This site on the putative basic proline-rich protein from Microthrix poses a mixed chemical problem. A tryptophan and a proline offer nonpolar surface, but they lie among arginines and glutamates, so a binder has to cover greasy patches while accommodating charges of both signs. Everything said here about structures and binding comes from computational prediction, not measurement.

Target sequence: MAELNVLAARVDLRVGAAGSLKAKRAALRPLLDRLANRKELSVAEIDHQDSWQLACLGLAVVATTPGRCQELMDSAERMVWSRPEIEVLGFTTWWLETD

Starting design, a 92-residue minibinder: EEFLYAALEDPELSEEIKDTARAVLSSLRYWRRFRDEITPEELEDFKDNLAYARAKMEAGLDDEAFTPKDRAAHRRLFREFTRFYDYVQALR

Folding the sequences together gives this model.
């Protein structure tokens, strides 16, 4: 009984004290690199690429069980919240329906 | 923690100082929310993140663009953050 389990997230962020797009990207890069190193996690910046302060990330995890998906997303959320220079404005998750 | 909220509401403080206050609050919120469930690896990551933030605050201690009020607030934020930083760095 194999079921595809995909848990997605939209992450809305504010990067503090960024005076330029370069400064914003430098603050985000360590977070993005850490997230991208997780084999079971996909991450992309999906909005606000031209904003000095705002960023929106899309996350998705695929795993063999719903519990494992939740563990992976919980770990990603802790990683996102652990950056003092990044303010989390929202972290919303949902399960993607599969056929 | 009352100083942090007072700084955020003060219209005479720059947005840069307010962003610094938000970073201190964000660090305290992370600890309060997750301290009982983080792994040793996640604790080491948090220590590294705090070290980066503290170094950035330290670099700002000599920022000539700050007004005297900004500079005083920044110094107080740095002291408070350093106390929290030292506490976390000592954990295993």
């Amino acid at each position: 009984m194999a079921e595809l389990n995909v848990l997605a997230a939209r992450v809305d962020l504010r990067v503090g004290a960024a005076g330029s797009l370069k400064a914003k990207r430098a603050a985000l890069r360590p977070l993005l690199d850490r997230l991208a190193n997780r084999k079971e996690l996909s991450v992309a910046e999906i909005d606000h690429q031209d904003s000095w302060q705002l960023a929106c990330l899309g996350l998705a995890v695929v795993a063999t069980t719903p519990g494992r998906c939740q563990e992976l997303m919980d770990s990603a959320e802790r990683m996102v919240w652990s950056r003092p220079e990044i303010e989390v404005l929202g972290f919303t998750t949902w399960w993607l329906e599969t056929d | 923690e009352e100083f942090l909220y007072a700084a955020l509401e003060d219209p005479e403080l720059s947005e840069e100082i307010k962003d610094t206050a938000r970073a201190v609050l964000s660090s305290l919120r992370y600890w309060r929310r997750f301290r009982d469930e983080i792994t040793p690896e996640e604790l080491e990551d948090f220590k590294d993140n705090l070290a980066y933030a503290r170094a950035k605050m330290e670099a700002g201690l000599d920022d000539e663009a700050f007004t005297p009020k900004d500079r005083a607030a920044h110094r107080r934020l740095f002291r408070e953050f350093t106390r929290f930083y030292d506490y976390v760095q000592a954990l295993r």

The binder's second and third helices faced the site. Each step made two swaps in the binder and was compared with the reference, the best design up to that point.

## Step 1: positions 22 and 50

R22→N with L50→N greatly reduced predicted binding. Binder R22 had sat near the target's like-charged R14, and L50 had grazed target P84. Removing a repulsion sounds helpful, but the variant could not be placed reliably. Asparagine is a poor helix former, which may have mattered at either position.

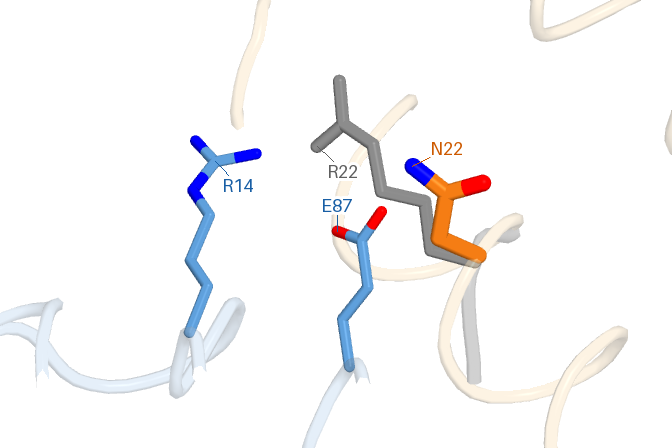
R22→N near target R14 and E87, with the old side chain gray, the new one orange and target residues blue. Dashes in these pictures mark polar contacts in a single prediction; a bond that most other predictions lack is treated as absent in the text.

## Step 2: positions 27 and 42

With S27→A and E42→D, the design came out ahead in the prediction and became the reference. On helix 2, alanine rested against target P84, which serine had only brushed, and a methyl plausibly suits that nonpolar ring better. On helix 3, the shorter acid kept its salt bridge to target R78 but lost a hydrogen bond to S75. Binder S26, R33 and N49 also gained contacts.

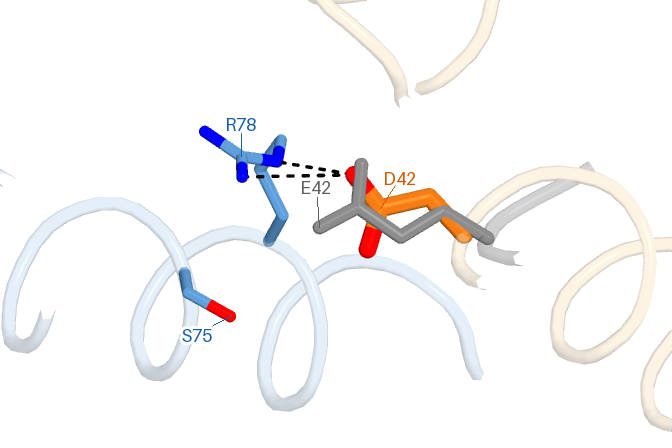
E42→D beside target S75 and R78.

## Step 3: positions 30 and 45

Y30→I and D45→Y made the design much less likely to bind, by the model. Binder Y30 had covered target R78, W81 and S82, while D45 paired with target R34. No dependable complex emerged, and losing either the broad ring or the charge could account for that.

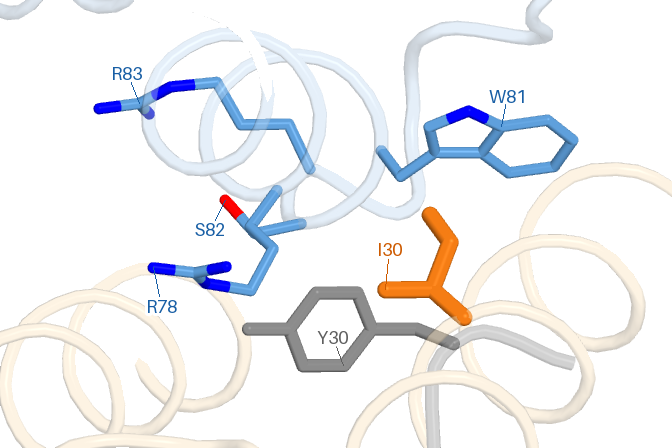
Y30→I, laid onto the earlier design's pose, with target R78, W81, S82 and R83.

## Step 4: positions 9 and 26

Predicted binding improved with E9→A and S26→N, and both were carried forward. Position 9, on helix 1, had no lasting target contact either way. Binder N26 kept serine's contact with target P84, added a hydrogen bond to its backbone and reached E87. The longer amide is the likelier contributor, though it was not tested alone.

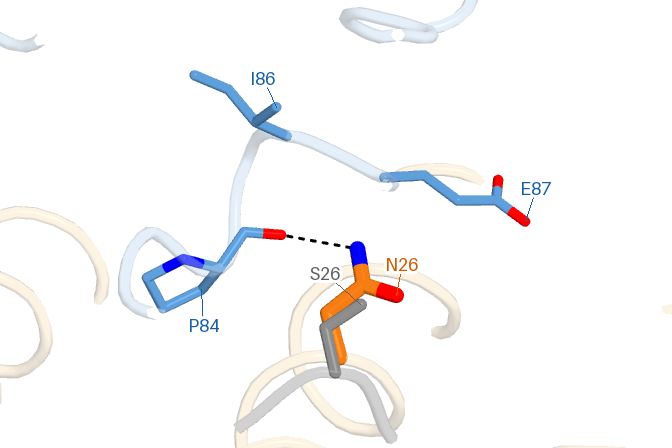
S26→N with target P84, I86 and E87.

## Step 5: positions 38 and 50

The pair I38→W and L50→M came out behind in the prediction. Tryptophan in the binder's loop lost isoleucine's faint contact with target R78, while methionine skimmed P84 just as leucine had. The extra bulk bought no interface, and binder F46 lost its contact with target S82.

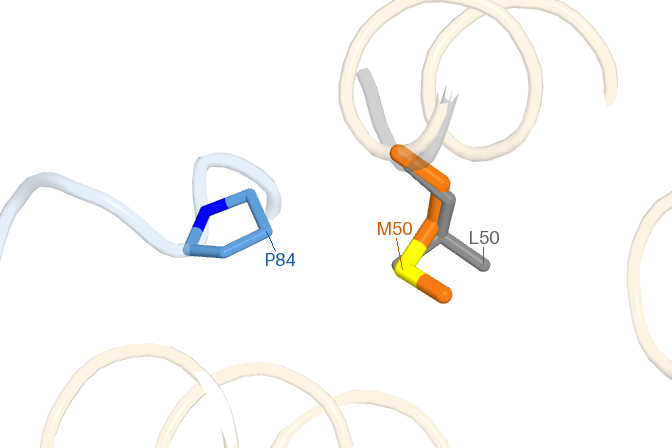
L50→M near target P84.

## Step 6: positions 30 and 45

Y30→F with D45→E left predicted binding essentially unchanged, so the reference stayed. Phenylalanine covered the same target residues, R78, W81 and S82, suggesting that the ring matters more than the hydroxyl. Glutamate kept the salt bridge to target R34 and added one to R83, without a net gain for the pair.

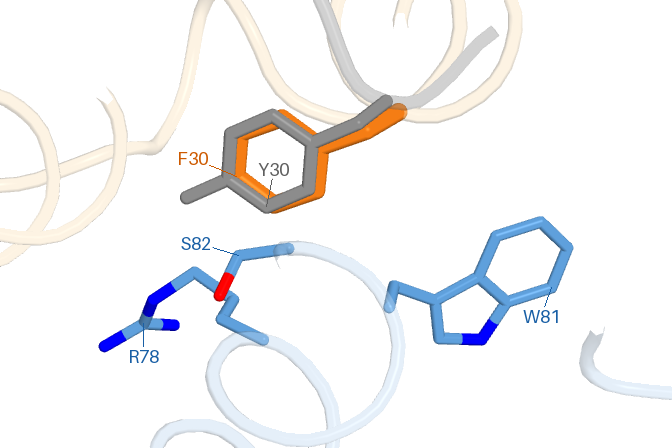
Y30→F against target R78, W81 and S82.

## Step 7: positions 42 and 49

After D42→E and N49→Y, the design fell far behind in the prediction, and its placement became uncertain. Binder N49 had hydrogen-bonded to the side chain and backbone of target S82 and nestled against R83. Tyrosine probably could not reproduce that close polar fit, whereas glutamate at 42 had already paired with target R78 in the starting design.

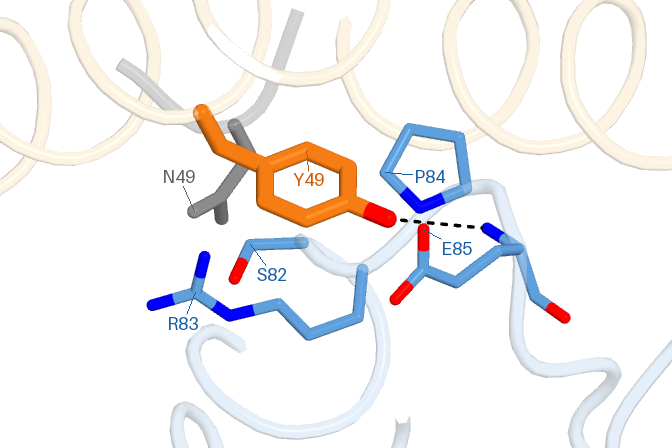
N49→Y with target S82, R83, P84 and E85.

## Step 8: positions 26 and 34

N26→S and F34→W sharply reduced predicted binding. Returning to serine gave up the hydrogen bond to target P84 and the contact with E87. Tryptophan touched target E77 as well as R78 and W81, but binder R33 lost its contact with W81. The bigger ring may have crowded its neighbour, though the two swaps cannot be separated.

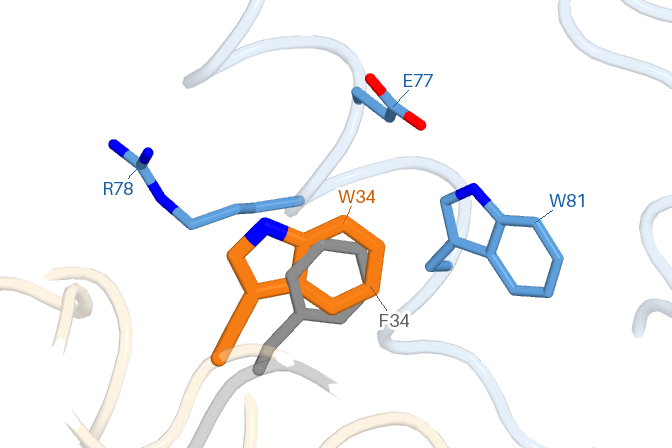
F34→W against target E77, R78 and W81.

## Step 9: positions 30 and 49

By the model, Y30→W plus N49→D was far less likely to bind. No trustworthy arrangement was found. Tryptophan may be too large for the binder's spot over target R78, W81 and S82. Aspartate matches asparagine's size but cannot donate a side-chain hydrogen bond, which the backbone carbonyl of target S82 would need.

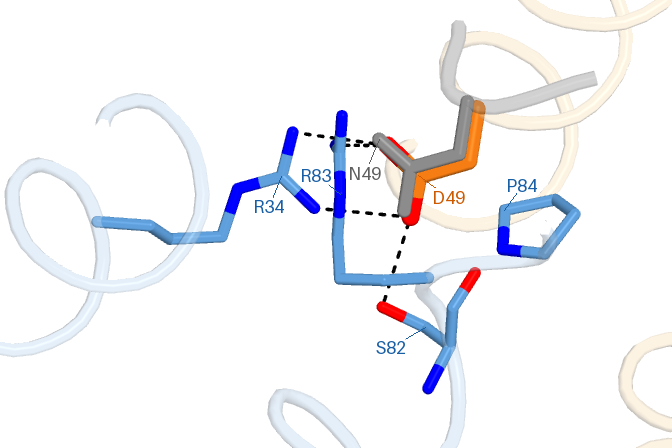
N49→D with target R34, S82, R83 and P84.

## Step 10: positions 22 and 34

Predicted binding dropped steeply with R22→K and F34→E. Lysine left the like-charge pairing with target R14 in place. Glutamate still touched target R78 but no longer W81, so an acid seems a poor substitute for the ring, even beside an arginine. Binder R33 also lost its salt bridge to target E77, and D42 its snug fit against R78, although D45 gained contact with target R34.

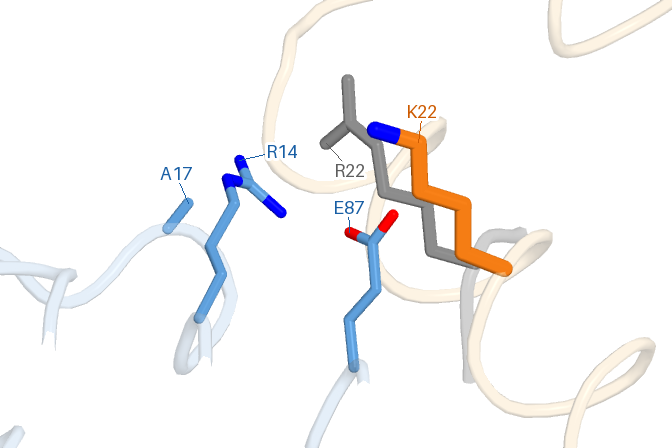
R22→K near target R14, A17 and E87.

## Step 11: positions 42 and 49

D42→Q together with N49→F came out far behind in the prediction, with no well-defined complex. Glutamine removed the charge that paired with target R78, and phenylalanine removed the amide that bonded to S82. Either loss could have been enough.

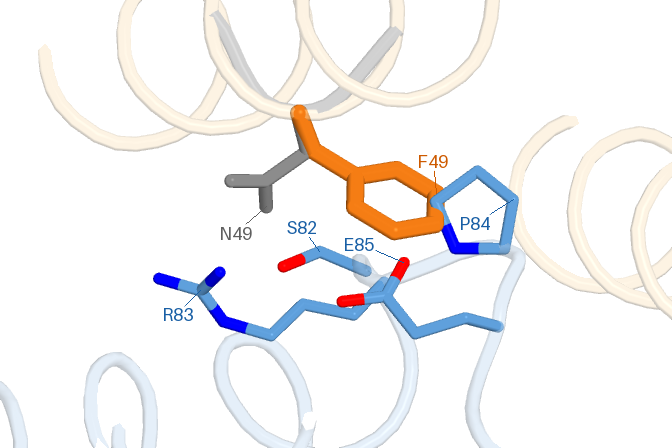
N49→F, laid onto the earlier design's pose, with target S82, R83, P84 and E85.

## Step 12: positions 42 and 65

D42→E and A65→E made no real difference to predicted binding and were not kept. Glutamate at 42 held the salt bridge to target R78, and loop position 65 stayed off the interface. Binder E37 gained a bridge to R78, while Y30 and N49 each lost a contact. Either acid apparently serves at 42, which points toward S27→A for the gain in step 2 and N49→Y for the loss in step 7.

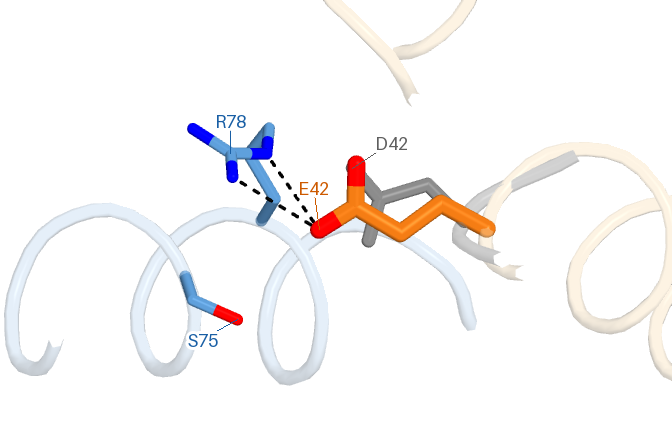
D42→E beside target S75 and R78.

## Step 13: positions 27 and 52

With A27→V and Y52→D, predicted binding was reduced. Valine still met target P84, but aspartate lost tyrosine's light touch on E85. Binder N26 gained a hydrogen bond to the backbone of target I86, and N49 shifted some contact from S82 to P84. Valine may have nudged the helices, or the new acid may have been repelled by target E85.

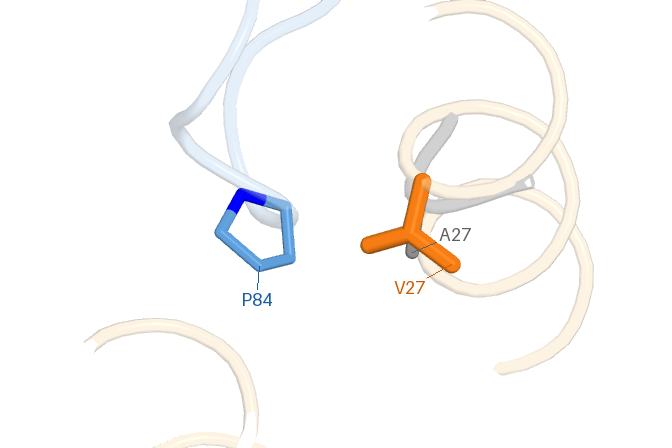
A27→V against target P84.

## Step 14: positions 15 and 37

The model made the design less likely to bind after E15→D and E37→D. Binder D15 just reached target A17, while D37 lost a marginal contact with R78. Such small contact changes do not explain the result.

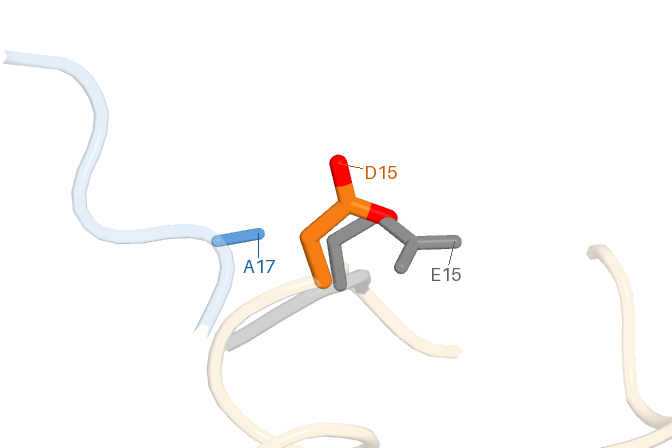
E15→D near target A17.

## Step 15: positions 15 and 30

E15→I with Y30→E greatly reduced predicted binding and left the docking unresolved. Binder E15 had made no stable target contact, so suspicion falls on position 30, where an acid replaced the ring covering target R78, W81 and S82.

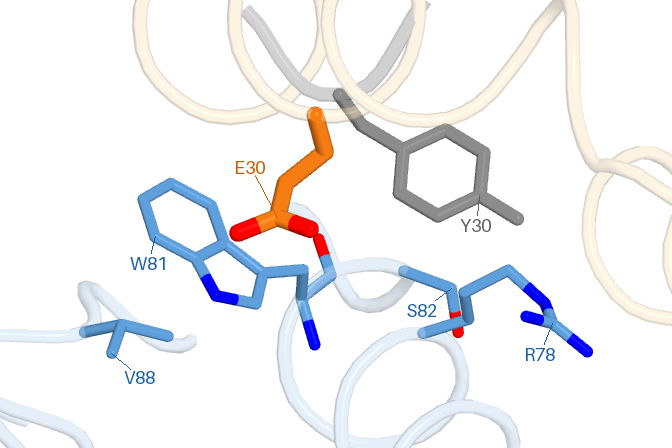
Y30→E, laid onto the earlier design's pose, with target R78, W81, S82 and V88.

## Step 16: positions 27 and 37

A27→L and E37→W put the design far behind in the prediction. Binder A27 had fitted against target P84, and E37 had only grazed R78. Without a reliable structure the cause is uncertain, but alongside the valine result it suggests little room at 27.

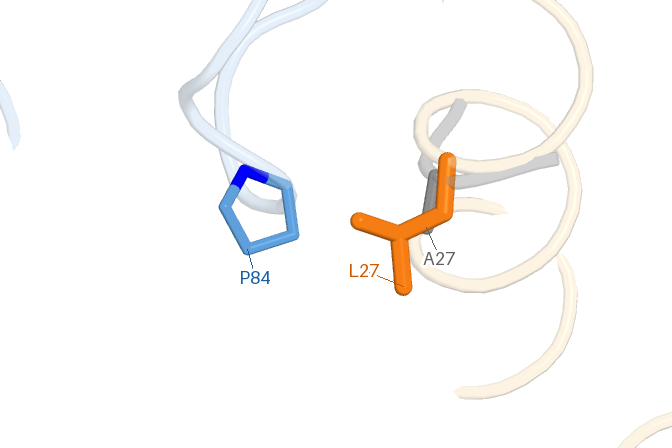
A27→L against target P84.

## Step 17: positions 4 and 37

L4→P and E37→K improved predicted binding, giving a new reference. Position 4, on helix 1, stayed clear of the target, and lysine in the loop brushed target R78 as lightly as glutamate had. The contacts offer no explanation for the gain.

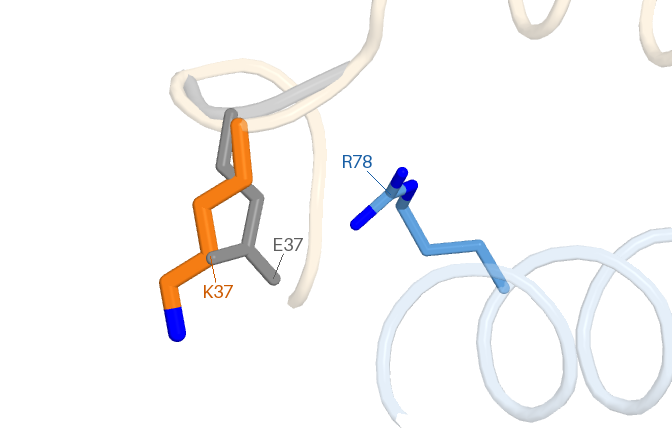
E37→K near target R78.

## What this target wants

The best design came from step 17 and carried L4→P, E9→A, S26→N, S27→A, E37→K and E42→D. It came out far ahead of the start in the prediction, with a confidently modelled interface.

Final sequence: EEFPYAALADPELSEEIKDTARAVLNALRYWRRFRDKITPEDLEDFKDNLAYARAKMEAGLDDEAFTPKDRAAHRRLFREFTRFYDYVQALR

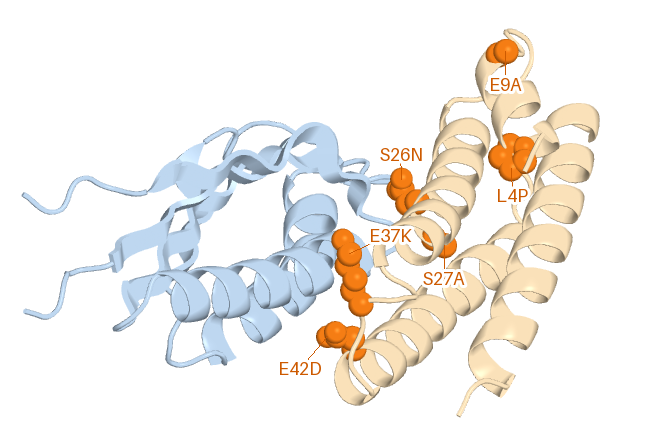
The final complex, with the target pale blue, the binder pale orange and side chains that differ from the start as orange spheres.

Because swaps came in pairs, preferences at single positions are inferences. On binder helix 2, the predictions favor tyrosine or phenylalanine at 30 and phenylalanine at 34, covering target R78 and W81, with R33 pairing with target E77. Around target P84, they favor a small alanine at 27 and an asparagine at 26 that bonds to the backbone.

On helix 3, they favor asparagine at 49 for hydrogen bonds to target S82 and R83, and either acid at 42 and 45, facing target R78 and R34. Binder E41 added bridges to target R34 and R38 in the final model.

The predictions argue against larger side chains at 27, tryptophan or acids at 30 and 34, and any of the tested replacements for N49. Acids suited the target's arginines best where they did not displace a ring or that amide.